The target is a DinB superfamily protein from Planctomycetota.

Target sequence: MLSSAVAINQFQLAGFQKIAADVPDEVLYKPAAGHQHLPVWVMGHLALTGEMGQQALGGTVAHPDWMPLFAPGSSGEVSTDTGLTKQTMIDAVTGAYAQLQKMALEDATPERLAQPHGIGLFDGSPIQNVGDVITLLLTNHFGFHLAQLSSCRREAGFAPLF

Starting minibinder sequence: MIDMTSEEVDELIEWFKKFSRKAREEGDKKLDKMVKSGEITEKEARKLMDFLEYLLWEAYAVLQLLRKEAKEAEEAKQ

This is the structural model for those sequences.
């Protein structure tokens, strides 16, 4: 069930590493024209949601202190005083999704995947259980935020990867 | 269920890369014109370009999955 979502995420995560490496350090804490999300926020949001996906599969959240900074509904303001570097954020996203991929293949029993996700944002939608949420995190959710970073990279003058 | 060879998927991927580059170029031109005319704001234009980029990345990821599945089906016949 989840093997195709993992395959998509493996491709997307490899793309993320190339894209994020090219996002200039000087724009990490600056909003791109026309949207409010900082590149550091986008990367932190990906890392944190990947860890929350791990928690849904029986793991833990490695950065619980990141919740105020990066959780859904957070202000999107991230101060340079946090000291978070581009390399720290790349490592956190990579680690979170590599582990989520592994857990999706090894720890995602039918019983766990069938559990209600408990996320009110999805009430009334087809997204009803843990399996649906993990699928979204590995595919559409990751891809949406990857695209935000890809746009930042294009704005910095890099040719698209494809 | 895909009914394409890996070679056919490779050809589709090459077409998609050309399509993607042109779609980005034409999207940039059109949205810039709309911002300059006041039809949309810069913020609205950026949201639309981010959404285009998202659609392109999603399609590309699916094409890579289709290629992988086609190759696996071919290897299973050996």
């Amino acid at each position: 069930m989840l093997s195709s979502a993992v395959a998509i995420n493996q491709f997307q995560l490899a793309g993320f590493q190339k894209i994020a490496a090219d996002v200039p350090d000087e724009v990490l804490y600056k909003p791109a024209a026309g949207h409010q999300h900082l590149p550091v926020w986008v990367m932190g949001h990906l890392a944190l949601t990947g860890e929350m996906g791990q928690q849904a599969l029986g793991g833990t959240v490695a950065h619980p202190d990141w919740m105020p900074l990066f959780a859904p509904g957070s202000s999107g303001e991230v101060s340079t005083d946090t000291g978070l570097t581009k390399q720290t954020m790349i490592d956190a996203v990579t680690g979170a999704y590599a582990q989520l991929q592994k857990m999706a293949l090894e720890d995602a029993t039918p019983e766990r995947l069938a559990q209600p996700h408990g996320i009110g944002l999805f009430d009334g939608s087809p997204i009803q259980n843990v399996g649906d949420v993990i699928t979204l995190l590995l595919t559409n959710h990751f891809g949406f935020h990857l695209a935000q970073l890809s746009s930042c990279r294009r704005e910095a003058g890099f040719a698209p990867l494809f | 269920m895909i009914d394409m060879t890996s070679e056919e998927v490779d050809e589709l991927i090459e077409w998609f890369k050309k399509f993607s580059r042109k779609a980005r170029e034409e999207g940039d031109k059109k949205l810039d014109k709309m911002v300059k005319s006041g039809e949309i704001t810069e913020k609205e234009a950026r949201k639309l370009m981010d959404f285009l980029e998202y659609l392109l990345w999603e399609a590309y990821a699916v094409l890579q999955l289709l290629r992988k599945e086609a190759k696996e089906a071919e290897e299973a016949k050996q």

All structures and outcomes described here come from a structure prediction model, and real binding may differ.

The first variant of the binder is F16V+D28N+E69D. In helix 1, F16 rests against target F162 and D28 forms a salt bridge with target R154, while E69 in helix 2 only grazes target S4. The variant scores far below the starting design, which remains the parent sequence. The model cannot place it reliably on the target. Losing an aromatic contact and a charge pair together is a plausible cause, though the mutations cannot be judged separately.

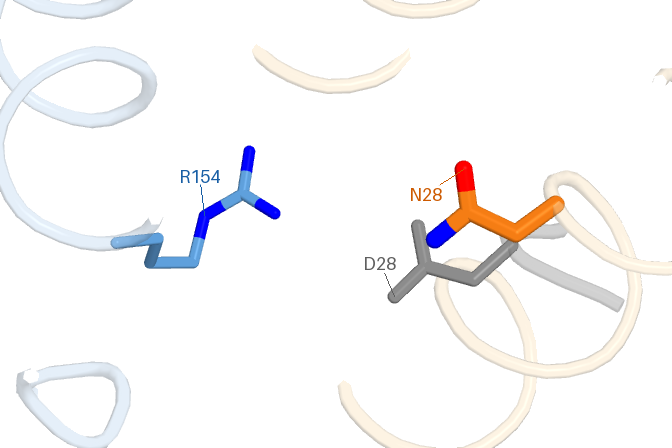
D28N beside target R154, with the old side chain in gray, the new one in orange and target residues in blue. Here and below, any dashes link polar atoms that lie close in one sampled model; the text goes by what most predictions agree on, which may be fewer bonds.

R24V+R46Q+D50T changes three charged residues. R24 in helix 1 lies against target R154, despite their like charges, and against P160, and it hydrogen bonds to the target backbone at F162. In helix 2, R46 covers the target's A33–H35 loop and pairs with E155, while D50 hydrogen bonds to target S151. The combination is expected to hurt badly, and no dependable binding mode emerges. The shorter, neutral replacements probably cannot sustain this polar network.

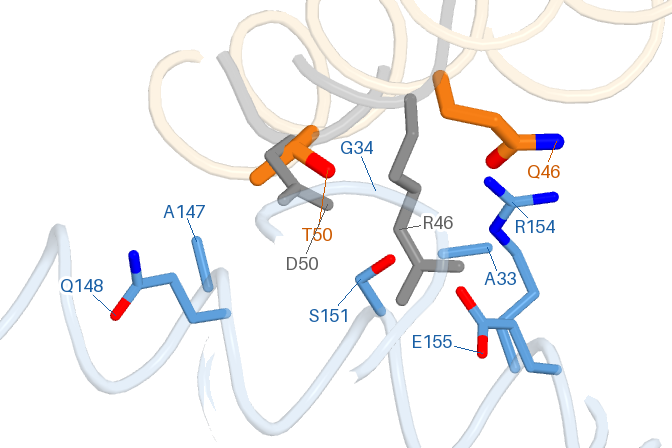
R46Q and D50T near target A33, G34, S151 and E155.

R46G removes just the side chain that meets the target loop and E155. It scores level with the parent sequence and is not adopted. Glycine only brushes target G34, and binder K17 gains a contact with target F162. The salt bridge appears dispensable in this background, as solvent-exposed charge pairs often are.

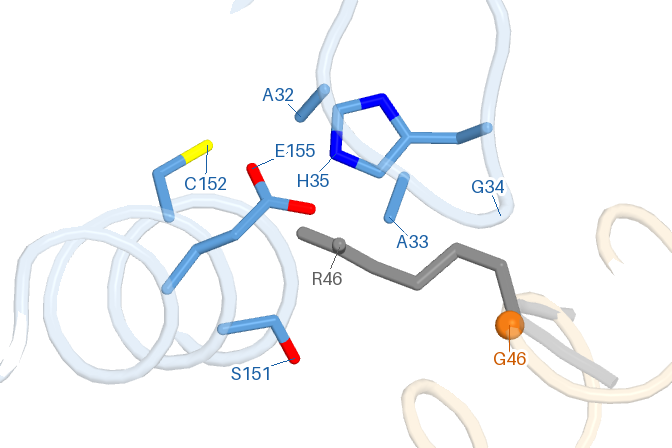
R46G beside the target's A32–H35 loop and E155.

E53R+E58Y alters the middle of helix 2, where E53 sits against target A147 and S150 and hydrogen bonds to the latter. E58 lightly contacts target Q12, T139, N140, G143 and F144. By the model, this variant is much less likely to bind, and its placement is uncertain. Both replacements add bulk and remove negative charge, so crowding or electrostatics could be responsible.

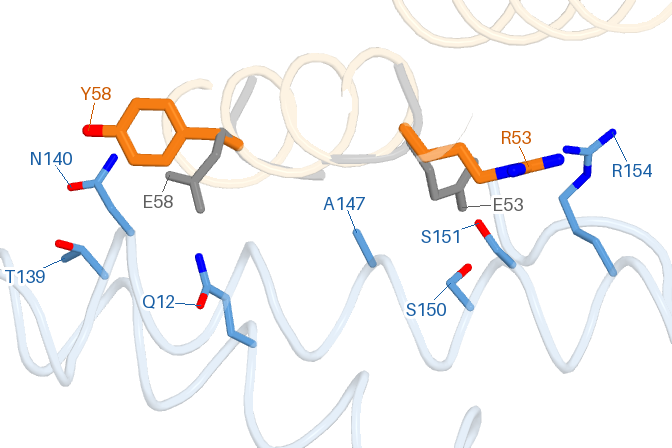
E53R and E58Y laid onto the earlier design's pose, near target Q12, N140, S150 and R154.

W57I replaces the helix 2 tryptophan that reaches target F11, G15, I19, L146, L161 and F162 and hydrogen bonds to S150. The variant scores below the parent sequence. Isoleucine reaches only target L146, A147 and F162, although binder K17 also picks up F162. Hydrophobicity alone seems insufficient here: the indole ring spans a broad nonpolar site and supplies a hydrogen bond donor, and isoleucine does neither.

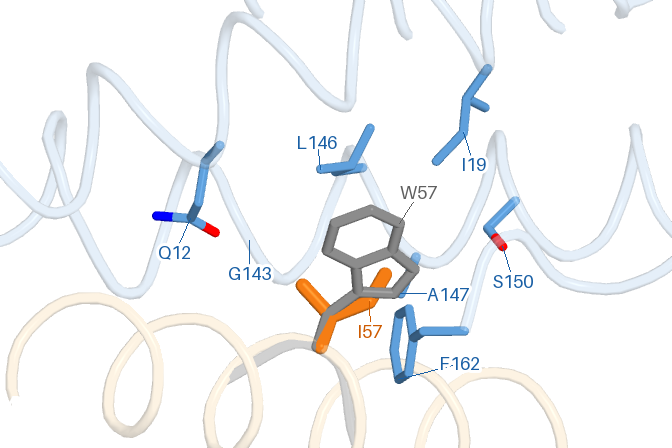
W57I among target I19, L146, A147, S150 and F162.

In R24E+E53D, the arginine beside target R154, P160 and F162 changes sign, and the glutamate bonded to target S150 shortens by one carbon. The pair is expected to hurt severely, and the model finds no convincing arrangement of the complex. An acid next to R154 might look attractive, but it cannot donate arginine's hydrogen bond to the target backbone. Aspartate may also fall short of S150.

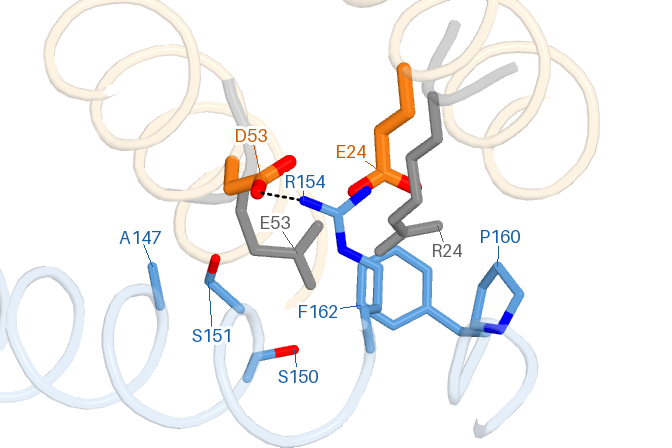
R24E and E53D near target S150, R154, P160 and F162.

E75A lies near the end of helix 2, where the glutamate makes no lasting contact with the target. It scores above the starting design and becomes the parent sequence. Alanine makes no such contact either, but binder D50 now touches target G34 and hydrogen bonds to the backbone of G34 and H35. Alanine favors helices, which may help, though the contacts do not explain an effect at this distance.

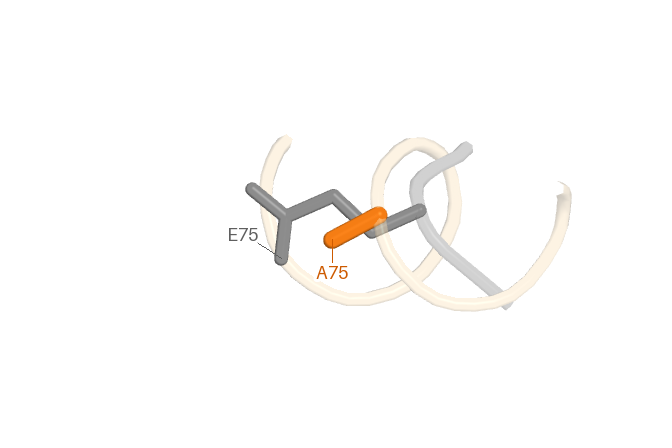
E75A, with no target residue close enough to be drawn.

R46S shortens an arginine that, in the new parent sequence, hydrogen bonds to the backbone of target A33 and pairs with E155. The mutation is expected to hurt. Serine keeps the A33 bond and touches G34, but the salt bridge goes. Binder K47 and D50 lose hold of target G34, while K43 gains target Q36 and D50 gains a hydrogen bond to H35. Since glycine was tolerated earlier, the disturbed loop contacts may matter more than the missing charge pair.

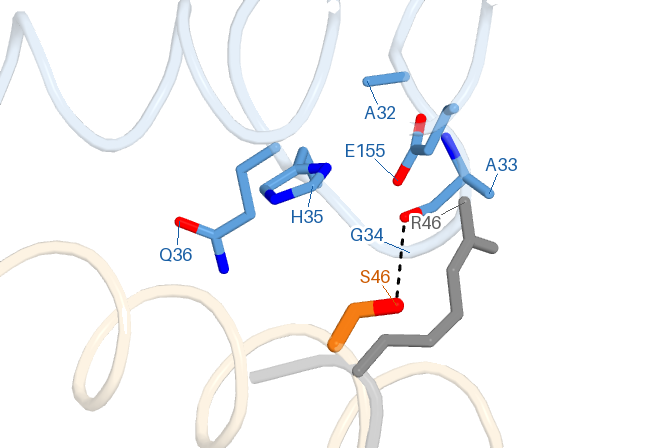
R46S beside target A33, G34, H35 and E155.

E58Q neutralizes the glutamate that skims target Q12, T139, N140, G143 and F144. The variant is less likely to bind, by the model. Glutamine makes similarly faint contacts, without F144, and binder D50 loses both bonds to the target loop backbone. Little changes locally, so the cost may lie in that more distant loss.

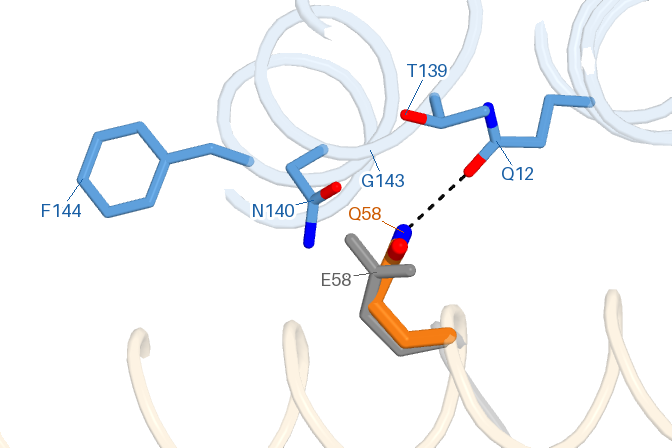
E58Q near target Q12, T139, N140, G143 and F144.

F16L+M49F+L56F exchanges three hydrophobic residues. F16 and helix 2's L56 both touch target F162, and M49, also in helix 2, is at the fringe of target R154. The result scores far below the parent sequence. F49 contacts target S151 and R154, and F56 keeps F162, but L16 and S20 no longer reach it. At target G34, binder R46 gains a contact while K47 loses one and D50 loses a backbone bond. Redistributing bulk may disturb how the two helices fit around F162.

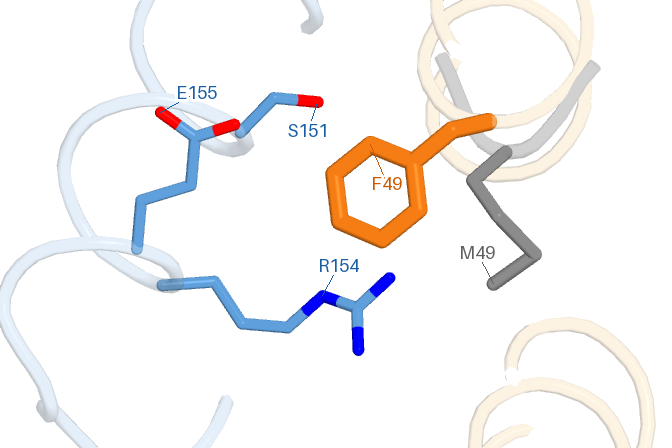
M49F beside target S151, R154 and E155.

E53R now appears alone, replacing the glutamate against target A147 and S150. By the model, binding becomes much less likely, with no trustworthy placement of the binder. This mutation is therefore damaging even without E58Y. Arginine cannot accept a hydrogen bond from S150 through its side chain, and it probably brings unwelcome bulk and positive charge close to target R154.

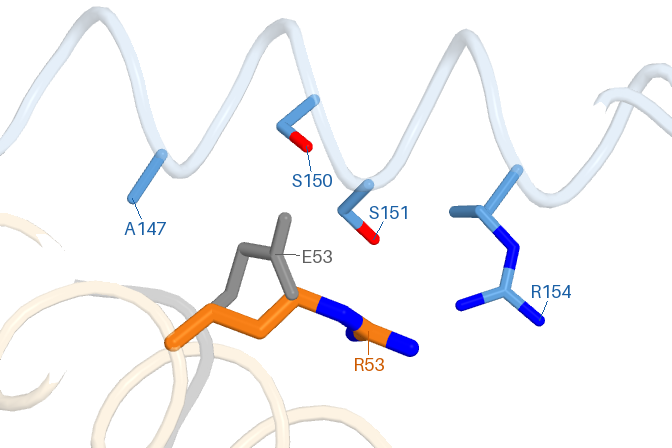
E53R near target A147, S150, S151 and R154.

S20A+K47M+E58Q combines changes to S20, which touches target F162 from helix 1, K47, which touches target G34 from helix 2, and the loosely engaged E58. It scores below the parent sequence. A20 retains F162 and Q58 hydrogen bonds to target Q12, but M47 leaves the interface and D50 again loses its two backbone bonds. The new hydrogen bond apparently does not make up for a looser hold on the loop.

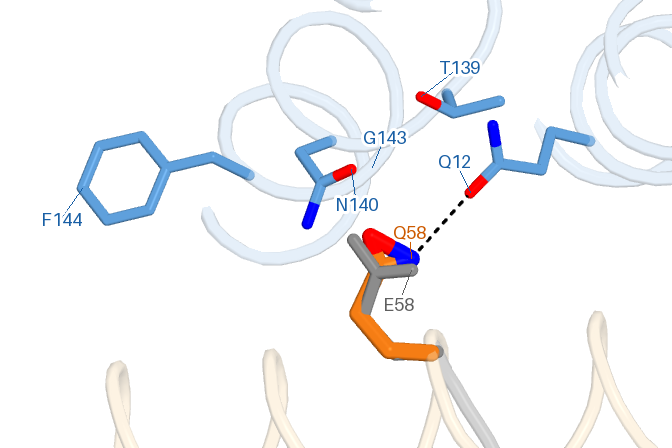
E58Q with target Q12, T139, N140, G143 and F144.

L65M changes the leucine late in helix 2 that leans on target I8. It is expected to hurt greatly. Methionine still meets I8 and binder K43 gains target G34, but D50 gives up its contact with G34 and both backbone bonds. Branched leucine may seat the helix better than flexible methionine, although the local contacts do not account for so large a drop.

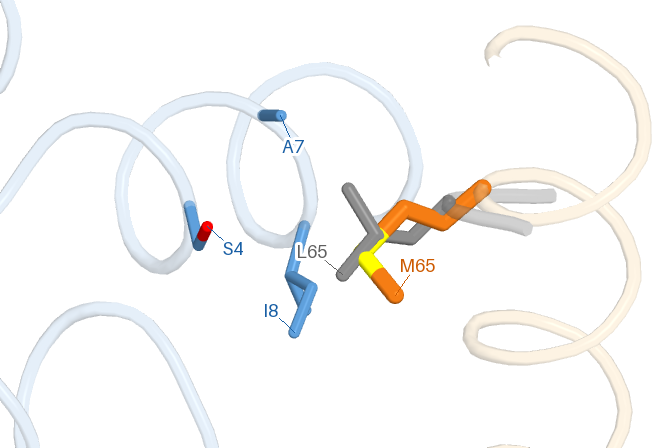
L65M beside target S4, A7 and I8.

R24W+E53Q+E58L replaces the arginine bonded to the backbone of target F162, the glutamate bonded to target S150 and the glutamate near target Q12. The variant scores far below the parent sequence, and the model settles on no reliable complex. Every variant that changes R24 or E53 has behaved this way, which suggests that their charge and reach matter, although R24 has not been changed alone.

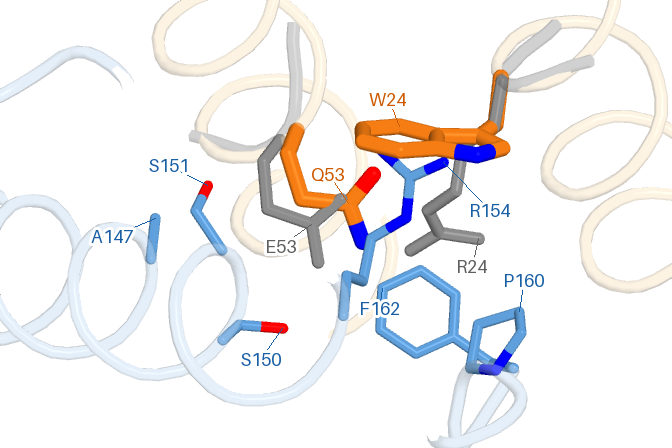
R24W and E53Q laid onto the earlier design's pose, near target S150, R154, P160 and F162.

E58Q+Y60L+A61S alters one stretch of helix 2. E58 skims target Q12 and nearby residues, Y60 touches target F11 and F162, and A61 touches F11. This variant is more likely to bind, by the model, and becomes the parent sequence. L60 keeps both aromatic partners, S61 keeps F11, and Q58 and S61 each hydrogen bond to target Q12. Binder L65 also reaches target S4. Because E58Q scored lower alone, the gain probably depends on one or both companions, perhaps through the paired bonds to Q12.

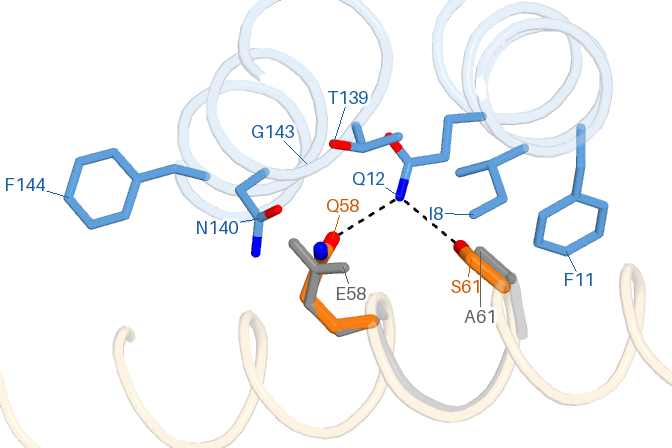
E58Q and A61S near target I8, F11, Q12 and N140.

Q64V+E69K lies farther along helix 2, where Q64 rests on target F11 and E69 just reaches target S4. The pair is expected to help and is carried into the parent sequence. V64 maintains the F11 contact, and K69 hydrogen bonds to S4. A nonpolar side chain plausibly suits the phenyl ring, and lysine's length may let it reach the serine, but neither mutation can be credited individually.

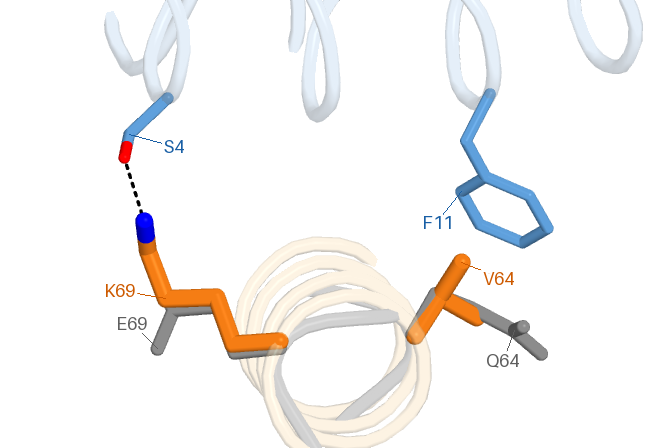
Q64V and E69K beside target F11 and S4.

D50Y+L56E replaces the aspartate bonded to target S151 and the G34–H35 backbone, together with the leucine against target F162. It scores far below the parent sequence. Y50 touches target G34, H35, F144, Q148 and S151 but makes none of aspartate's hydrogen bonds, and E56 puts a charge against F162. Binder E53 gains a salt bridge to target R154 but loses A147, while S20 loses F162 and R24 loses its close contact with R154. Broader contact seems a poor trade for specific hydrogen bonds and a nonpolar neighbor for F162.

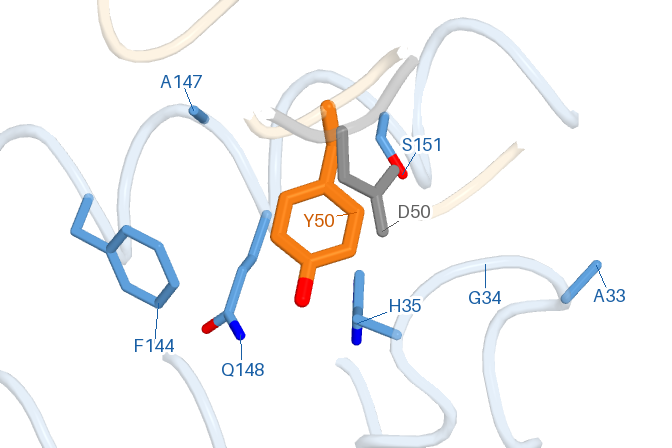
D50Y among target G34, H35, F144, Q148 and S151.

The best design carries E58Q+Y60L+A61S+Q64V+E69K+E75A. It scores far above the starting design, and its interface is predicted with confidence.

Final sequence: MIDMTSEEVDELIEWFKKFSRKAREEGDKKLDKMVKSGEITEKEARKLMDFLEYLLWQALSVLVLLRKKAKEAEAAKQ

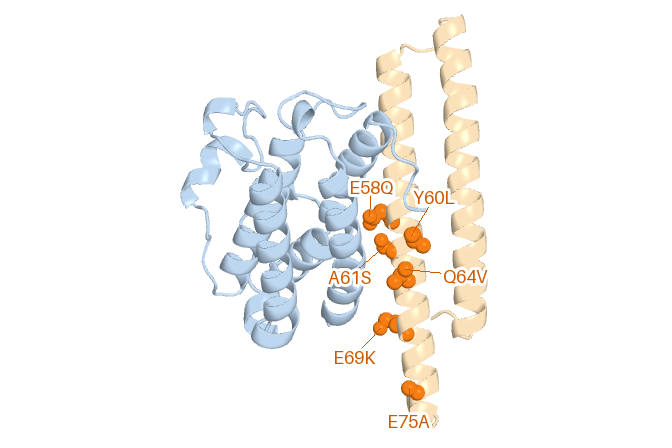
The final complex, with the target in pale blue, the binder in pale orange and side chains that differ from the start as orange spheres.

For this target, the predictions favor a hydrophobic center built on binder W57, whose large ring spans target F11, I19, L146, L161 and F162 and hydrogen bonds to S150. Around it, the best design uses aliphatic side chains: L56 and L60 against target F162, V64 against F11 and L65 against I8. Helix 1 covers F162 as well.

The favored polar contacts are binder E53 to target S150, D50 to S151 and the G34–H35 backbone, R24 to the F162 backbone, and D28 to R154. Toward the other end of the site, the predictions favor neutral hydrogen bonding groups at binder positions 58 and 61 for target Q12, and lysine at 69 for target S4, each supported only as part of a combination. Arginine at 46 is worth keeping, though its value appears to depend on the background.

The predictions argue against arginine at binder position 53, isoleucine at 57, methionine at 65 and E58Q on its own. Changes to F16, R24, D28, D50 and L56 also warrant caution, since each occurs only in combinations that score far lower.